Nanobody mutants against a MarR-type target

The target is an HTH marR-type domain-containing protein.

Target sequence: MSHPRKNLDTLIHSPVRFSLMAALQNLEDVDFRFLAELLEVSDSTLSQSLTALSDAGLITIRKEPAGRRVRTWVGLTTEGKDAFARHLATLRAILDAGQETTPSAEPPERTTP

Starting nanobody, numbered sequentially along the chain: DVQLVESGGGLVQPGGSLRLSCAASGFTINGYITGWFRQAPGKEREFIGAIARLTDFTFYAISEKGRFTISRDNSKNTLYLQMNSLRPEDTAVYYCAKLERGRRVGRDDFVYWGQGTLVTVSS

Backbone model:
């Protein structure tokens, strides 16, 4: 039987992208600058993360005029919501497998050839 | 009519604690994103944090630094702000605010406001 970690979504499973998806799951469309503030990341780090998620179809990015500036709005697609739900289920499965494979299955050795 | 009424402000010494309340009427508080802002004399209004609708998910501005906690009591239709380890820099008028359902979430997009409650932190 394959270990559940093999089903992790490696795109979502990063500190910034996971936190970003979690925030969007609980909120509707969020302003880019507000999202950067909430996640405590630079604009460039957020932009890189959003590009990766958008290229995978998990989020929408919408730019709209607001007077003389442009506001950027970020929200989850249906695919993004589903992918995040699957990722959370995989994390739960990993935790459950760890309970079944705790210390009796792993020798506590510090020496290797 | 939507109304938000803050209470619990007052004078407190540095290092002290204070809990602010925001009683909501005209809407069910659990159905909307609600949160707290503050405005110190001569400064722009500053976002403190908010709580999502229908869940216990809370989010805070960086400046909060873990000293403030937002909670909600749906049976009393009331939002709370617990403030700990207060400093003179926390002196401000504190406002609760409500985001309209379906509105995009940004600092300037909270559209309903209370009248505010004054918190003064000084020895």
């Amino acid at each position: 039987m394959s270990h559940p970690r093999k089903n992790l979504d490696t795109l979502i499973h990063s500190p910034v992208r996971f936190s970003l998806m979690a925030a969007l799951q609980n909120l509707e469309d969020v302003d880019f600058r507000f999202l950067a503030e909430l996640l405590e990341v630079s604009d460039s780090t957020l932009s890189q993360s959003l590009t990766a998620l958008s290229d995978a179809g998990l989020i929408t990015i919408r730019k709209e005029p607001a007077g003389r500036r442009v506001r950027t709005w970020v929200g989850l697609t249906t695919e993004g919501k589903d992918a995040f739900a699957r990722h959370l289920a995989t994390l739960r499965a990993i935790l459950d497998a760890g309970q079944e494979t705790t210390p009796s299955a792993e020798p506590p050795e510090r020496t290797t050839p | 009519d939507v109304q938000l009424v803050e209470s619990g402000g007052g004078l407190v010494q540095p290092g002290g604690s204070l809990r602010l309340s925001c009683a909501a009427s005209g809407f069910t508080i659990n159905g909307y994103i609600t949160g707290w802002f503050r405005q110190a004399p001569g400064k722009e209004r500053e976002f403190i944090g908010a709580i999502a609708r229908l869940t216990d998910f809370t989010f805070y501005a960086i400046s909060e630094k873990g000293r403030f906690t937002i909670s909600r009591d749906n049976s009393k239709n009331t939002l709370y702000l617990q403030m700990n380890s207060l400093r003179p820099e926390d002196t401000a008028v504190y406002y609760c605010a409500k985001l309209e359902r379906g509105r995009r979430v940004g600092r300037d997009d909270f559209v309903y406001w209370g009248q505010g409650t004054l918190v003064t932190v000084s020895s």

All structures and outcomes here are computed predictions, unverified by experiment.

Q: The binder's Phe57, in CDR2, rests on target Ala23 and Asn26. Its Arg104, in CDR3, pairs with target Glu64 and lies against Trp73, near Arg62. Is p.Phe57Gln with p.Arg104Asn beneficial, detrimental or neutral?

A: Detrimental, as predicted against the starting baseline. No reliable binding pose emerges. Losing the ring, the positive charge or both could be responsible.

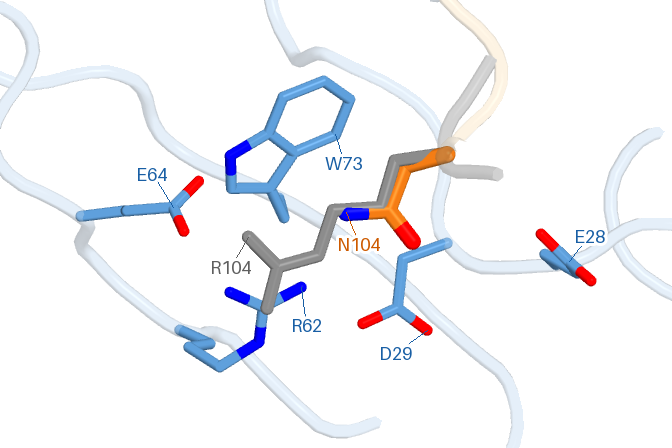
p.Arg104Asn near target Arg62, Glu64 and Trp73, with the old side chain gray, the new one orange and target residues blue. In every panel, a dashed line is a polar contact in that particular model; only those that persist from model to model count as bonds in the text.

Q: Binder Val105 nestles against target Leu27, Val30 and Phe34, and shares backbone hydrogen bonds with Asp29 and Asp31. If we combine p.Val105Pro with p.Arg104Phe, replacing target Glu64's partner, does the binder hold on differently?

A: Yes, its predicted hold is far weaker, and its placement is uncertain. Phenylalanine cannot form a salt bridge and proline lacks a backbone NH, so either could hurt.

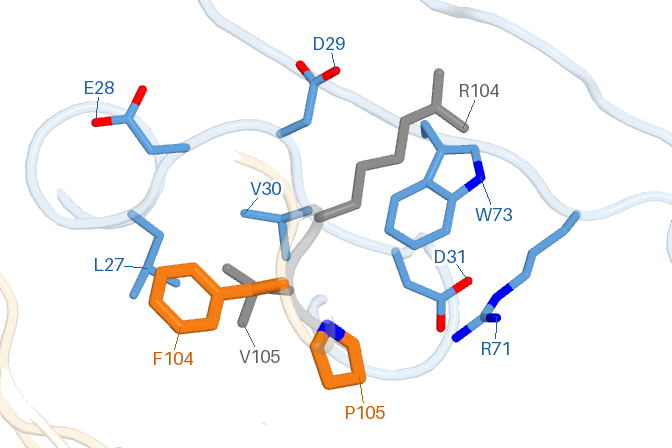
p.Arg104Phe and p.Val105Pro with target Leu27, Asp29, Asp31 and Trp73.

Q: Is p.Phe57Ile alone, replacing the ring on target Ala23 and Asn26, an improvement over the baseline?

A: No, it is a predicted step backward, without a dependable pose. Isoleucine is also hydrophobic, so this target helix probably prefers the reach or flat face of a ring.

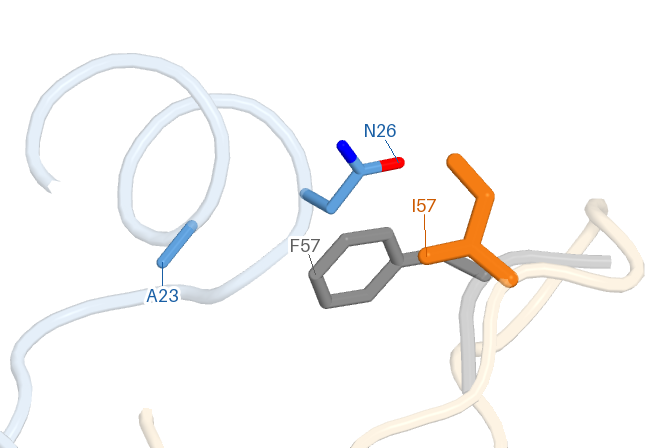
p.Phe57Ile overlaid on the baseline pose, beside target Ala23 and Asn26.

Q: Binder Ala52 grazes target Asn26, which binder Phe57 also contacts. Briefly: p.Ala52Pro with p.Phe57Val, and binding?

A: Predicted to impair it. The complex is unresolved. Valine may fall short as isoleucine does, and proline may distort CDR2.

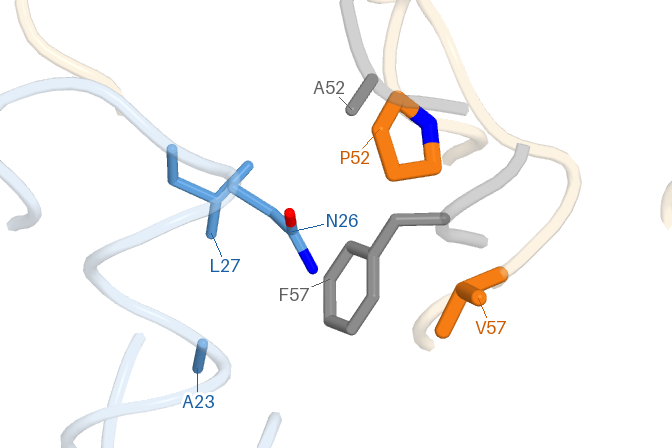
p.Ala52Pro and p.Phe57Val with target Ala23, Asn26 and Leu27.

Q: Asp108 in the binder's CDR3 makes no lasting target contact. Which label fits p.Asp108Glu: beneficial, detrimental or neutral?

A: Beneficial in the model, and this mutant becomes the baseline. Glu108 forms salt bridges with target Arg69 and Arg71 and lies along the latter. The charge is unchanged, so the extra methylene probably brings the carboxylate within reach of these strand residues.

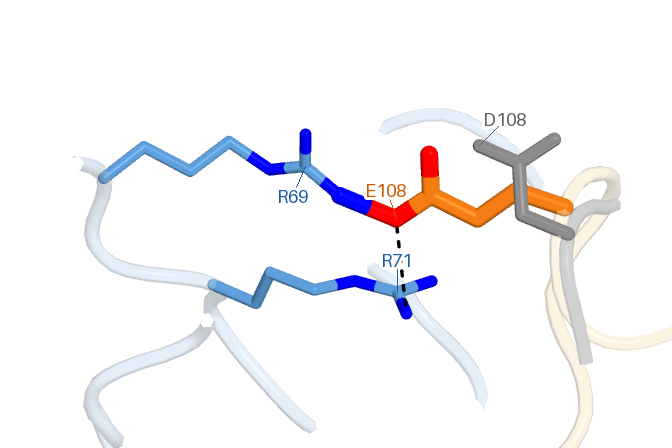
p.Asp108Glu with target Arg69 and Arg71.

Q: Binder Arg104 contacts target Glu64 and Trp73, while binder Asp109 pairs with target Arg71. Does swapping in p.Arg104Gln and p.Asp109Tyr change the hold?

A: Yes, the modelled hold drops sharply, leaving no trustworthy pose. Each mutation removes a charge used in a salt bridge, a plausible cause, though their shares cannot be separated.

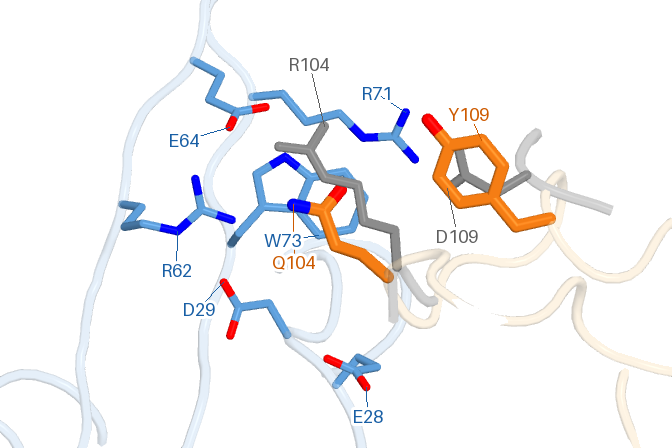
p.Arg104Gln and p.Asp109Tyr with target Glu64, Arg71 and Trp73.

Q: Binder Phe57 now covers target Ala22, Ala23 and Asn26. Does p.Phe57Leu improve on the baseline?

A: No, it is a large predicted step backward. Leu57 keeps only target Asn26, and binder Phe59 loses contact with target Phe34. The ring at 57 seems both to span the helix and to help seat neighbouring residues.

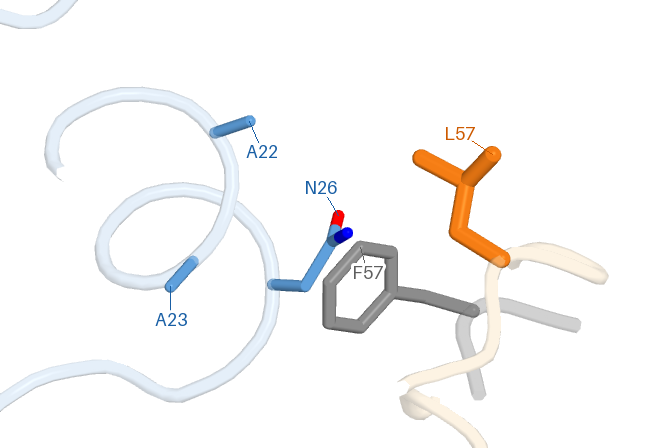
p.Phe57Leu with target Ala22, Ala23 and Asn26.

Q: Binder Arg103 leans on target Glu28 and bonds backbone to backbone with Asp29. Binder Gly106 skims target Asp31, Phe34 and Arg71. In brief, what do p.Arg103Ile and p.Gly106Asp do to binding?

A: They are predicted to impair it greatly, and no clear pose results. Aspartate may crowd a tight spot and repel target Asp31, while branched isoleucine could disturb the backbone pairing.

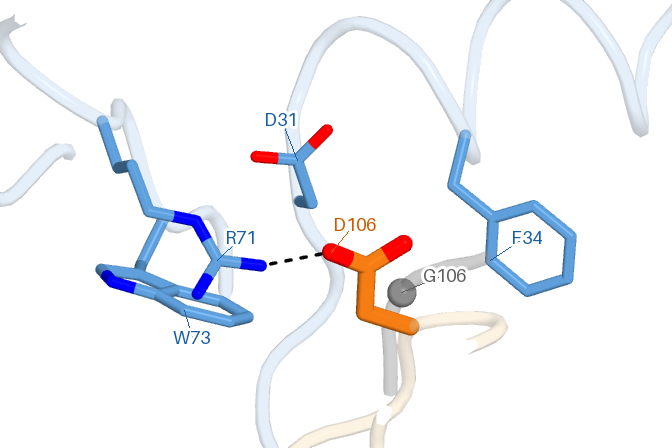
p.Gly106Asp with target Asp31, Phe34, Arg71 and Trp73.

Q: Binder Val105 sits among target Leu27, Val30 and Phe34, and binder Glu108 pairs with target Arg69 and Arg71. Is p.Val105Leu with p.Glu108Arg beneficial, detrimental or neutral?

A: Detrimental, by prediction. Leu105 keeps valine's contacts, but Arg108 finds no steady partner. Binder Arg103 loses its contacts with target Glu28 and Asp29, while binder Arg104 now touches Asp29. Reversing a charge that faces arginines is the likelier cause, although leucine may also shift the loop.

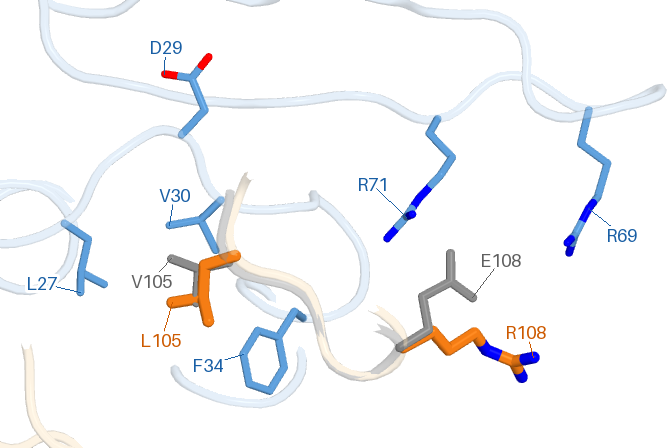
p.Val105Leu and p.Glu108Arg with target Leu27, Val30, Phe34, Arg69 and Arg71.

Q: Binder Arg53 forms a salt bridge with target Glu28, and binder Val105 occupies the hydrophobic patch around target Val30. With p.Arg53Tyr and p.Val105Thr swapped in, is the hold any different?

A: Yes, it is expected to be much weaker. Tyr53 only brushes Glu28. Thr105 keeps the backbone bonds and target Leu27 and Phe34, but loses Val30. A missing charge pair and a hydroxyl in a greasy patch may together outweigh a new salt bridge from binder Arg104 to target Asp29.

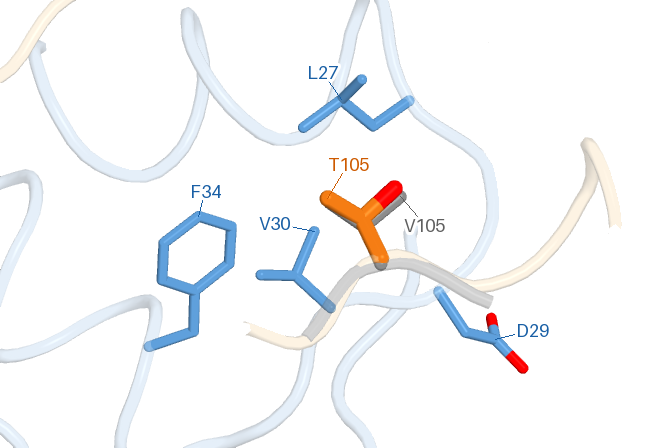
p.Val105Thr with target Leu27, Asp29, Val30 and Phe34.

Q: Binder Ile33, in CDR1, just reaches target Leu27, and binder Arg104 engages target Glu64 and Trp73. Is p.Ile33Val with p.Arg104Lys an improvement?

A: Yes, a predicted improvement, and both join the baseline. Val33 has no stable target contact. Lys104 keeps Glu64 and Trp73, despite lying near the positive target Arg62, and binder Phe57 gains contact with Leu27. Lysine preserves the charge and valine may let CDR2 settle, but neither is tested alone.

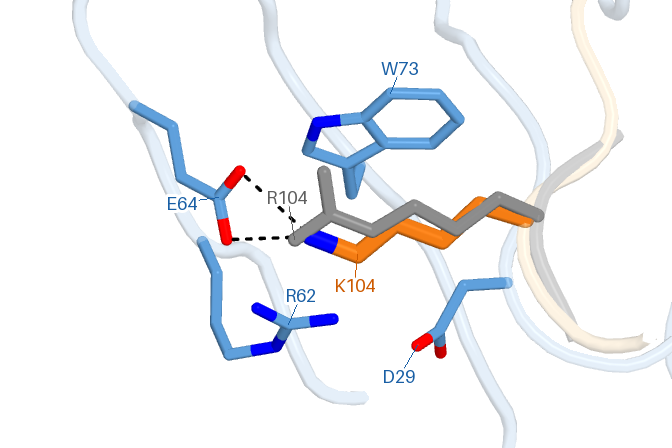
p.Arg104Lys with target Asp29, Arg62, Glu64 and Trp73.

Q: Binder Ala52 lightly touches target Asn26 and Leu27. Binder Arg107 lies on target Phe34 and pairs with Glu37. Briefly: p.Ala52Phe with p.Arg107Ser, and binding?

A: Severely impaired in the model, with no settled pose. Phenylalanine may be too bulky at 52, and serine has neither arginine's length nor its charge.

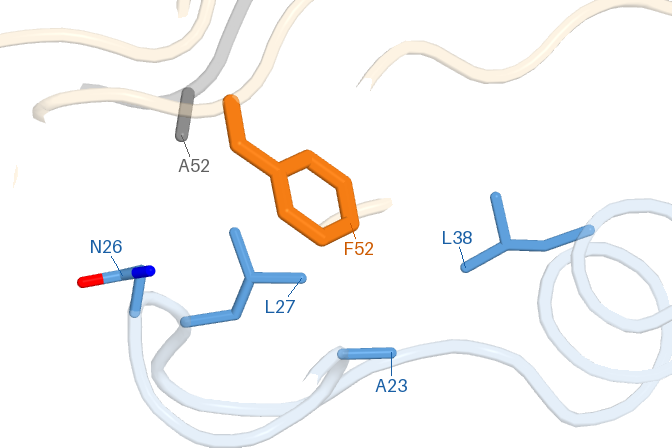
p.Ala52Phe with target Ala23, Asn26, Leu27 and Leu38.

Q: In the binder's CDR3, Arg101 has no regular target partner and Gly102 grazes target Glu28. Choose a label for p.Arg101Gly with p.Gly102Lys: beneficial, detrimental or neutral?

A: Beneficial, as computed, so both enter the baseline. Gly101 still lacks a partner and Lys102 only grazes Glu28, so their own contacts do not explain it. Elsewhere, binder Ala52 gains packing with target Asn26, binder Phe57 with target Ala23, and binder Arg103 forms a salt bridge with target Asp29. Moving the flexible glycine may let the loop seat differently.

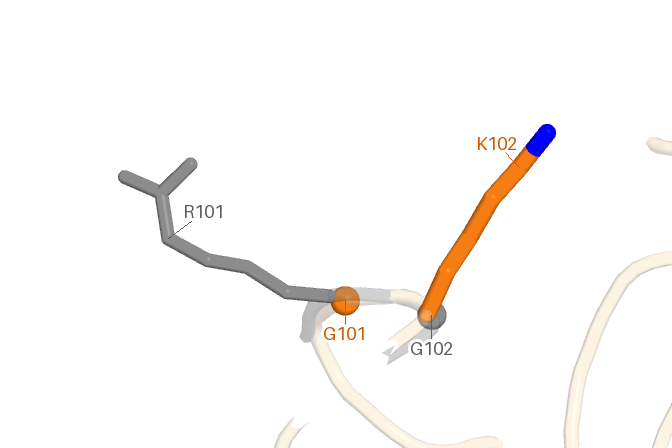
p.Arg101Gly and p.Gly102Lys, with no target residue near enough to draw.

Q: Binder Val105 still contacts target Leu27, Val30 and Phe34 and the backbone of Asp29 and Asp31. If we swap in p.Val105Pro alone, does the hold change?

A: Yes, the predicted hold is far poorer, and no credible pose remains. Proline cannot donate a backbone hydrogen bond and constrains the chain, probably breaking the pairing with the target loop that leucine and threonine both preserve.

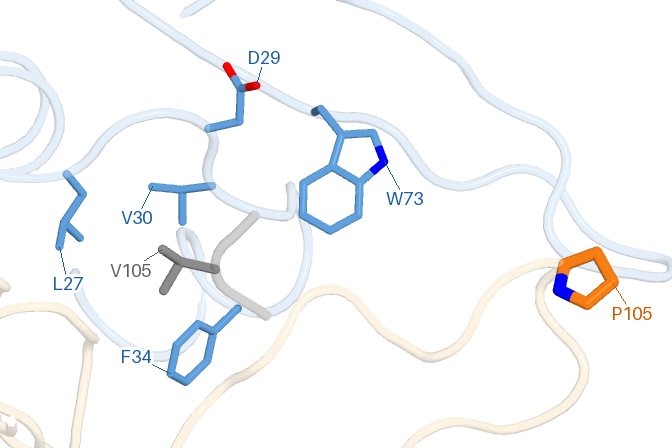
p.Val105Pro overlaid on the baseline pose, with target Leu27, Asp29, Val30 and Phe34.

Q: Binder Arg103 touches target Glu28, meets Asp29 through both backbone and salt bridge, and sits near Arg62. Is p.Arg103Gln an improvement over the baseline?

A: No, it is predicted to be on par, and arginine stays. Gln103 retains only the backbone bond to Asp29. That bond may be what matters here, or relief from repulsion by target Arg62 may offset the lost contacts.

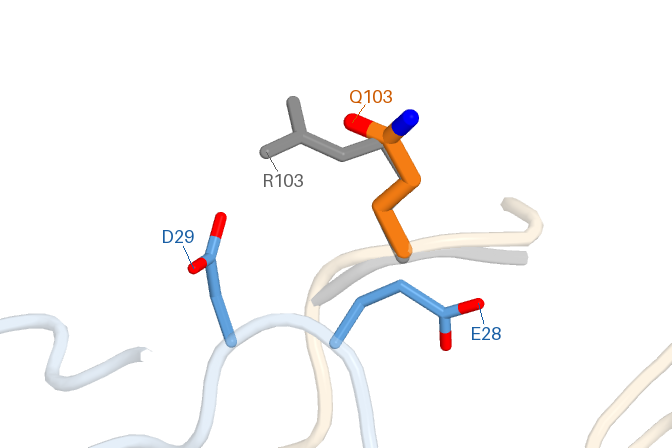
p.Arg103Gln with target Glu28 and Asp29.

Q: Binder Arg103 engages target Glu28 and Asp29, and binder Lys104 engages target Glu64 and Trp73. In short, how do p.Arg103Ser and p.Lys104Val affect binding?

A: They are expected to impair it badly, and the binder cannot be placed reliably. Since 103 tolerates glutamine, suspicion falls on the short, uncharged Val104, though serine may contribute.

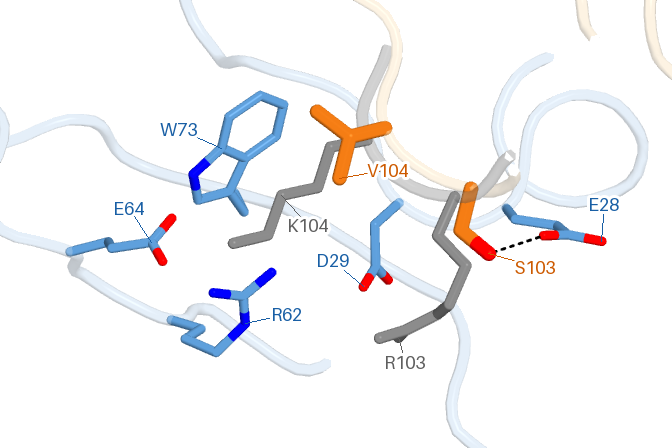
p.Arg103Ser and p.Lys104Val with target Glu28, Asp29, Glu64 and Trp73.

Q: Binder Lys104 pairs with target Glu64 beside Trp73, and binder Phe110 rests against target Phe34. Is p.Lys104His with p.Phe110Tyr beneficial, detrimental or neutral?

A: Strongly detrimental in the prediction, with no convincing pose. Histidine is shorter than lysine and mostly uncharged, and tyrosine adds a hydroxyl to a hydrophobic contact. Either could account for the loss.

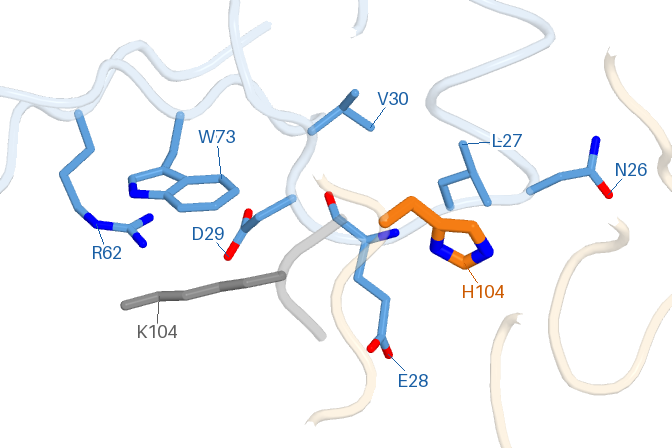
p.Lys104His overlaid on the baseline pose, with target Asp29, Arg62 and Trp73.

The best design overall carries p.Ile33Val, p.Arg101Gly, p.Gly102Lys, p.Arg104Lys and p.Asp108Glu. Its predicted binding is far better than the start's, and its interface is modelled with confidence.

Final sequence: DVQLVESGGGLVQPGGSLRLSCAASGFTINGYVTGWFRQAPGKEREFIGAIARLTDFTFYAISEKGRFTISRDNSKNTLYLQMNSLRPEDTAVYYCAKLEGKRKVGREDFVYWGQGTLVTVSS

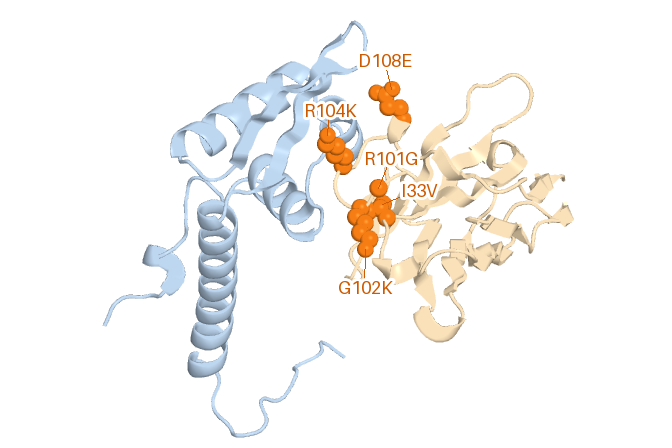
The final complex, with the target pale blue, the binder pale orange and side chains that differ from the start as orange spheres.

The predictions favor a binder that covers the target's Leu27, Val30, Phe34 and Leu38 with hydrophobic side chains, here Phe47, Phe59, Val105 and Phe110. In CDR2 they favor phenylalanine at 57 against target Ala23 and Asn26, with the binder's small Ala52 and hydrogen-bonding Thr55 also meeting Asn26. In CDR3, the backbone at 103 and 105 should stay free to pair with target Asp29 and Asp31.

Around this core they favor complementary charges. The binder's Arg53, Lys104 and Arg107 face target Glu28, Glu64 and Glu37, respectively. Glutamate at binder position 108 reaches target Arg69 and Arg71 where aspartate does not, and binder Asp109 also pairs with Arg71.

The clearest things to avoid are proline at 105 and aliphatic replacements at 57. Paired mutations also argue, less firmly, against an uncharged 104, a positive 108, a polar 105, bulk at 52 or 106, and removing the charges at 53, 107 or 109.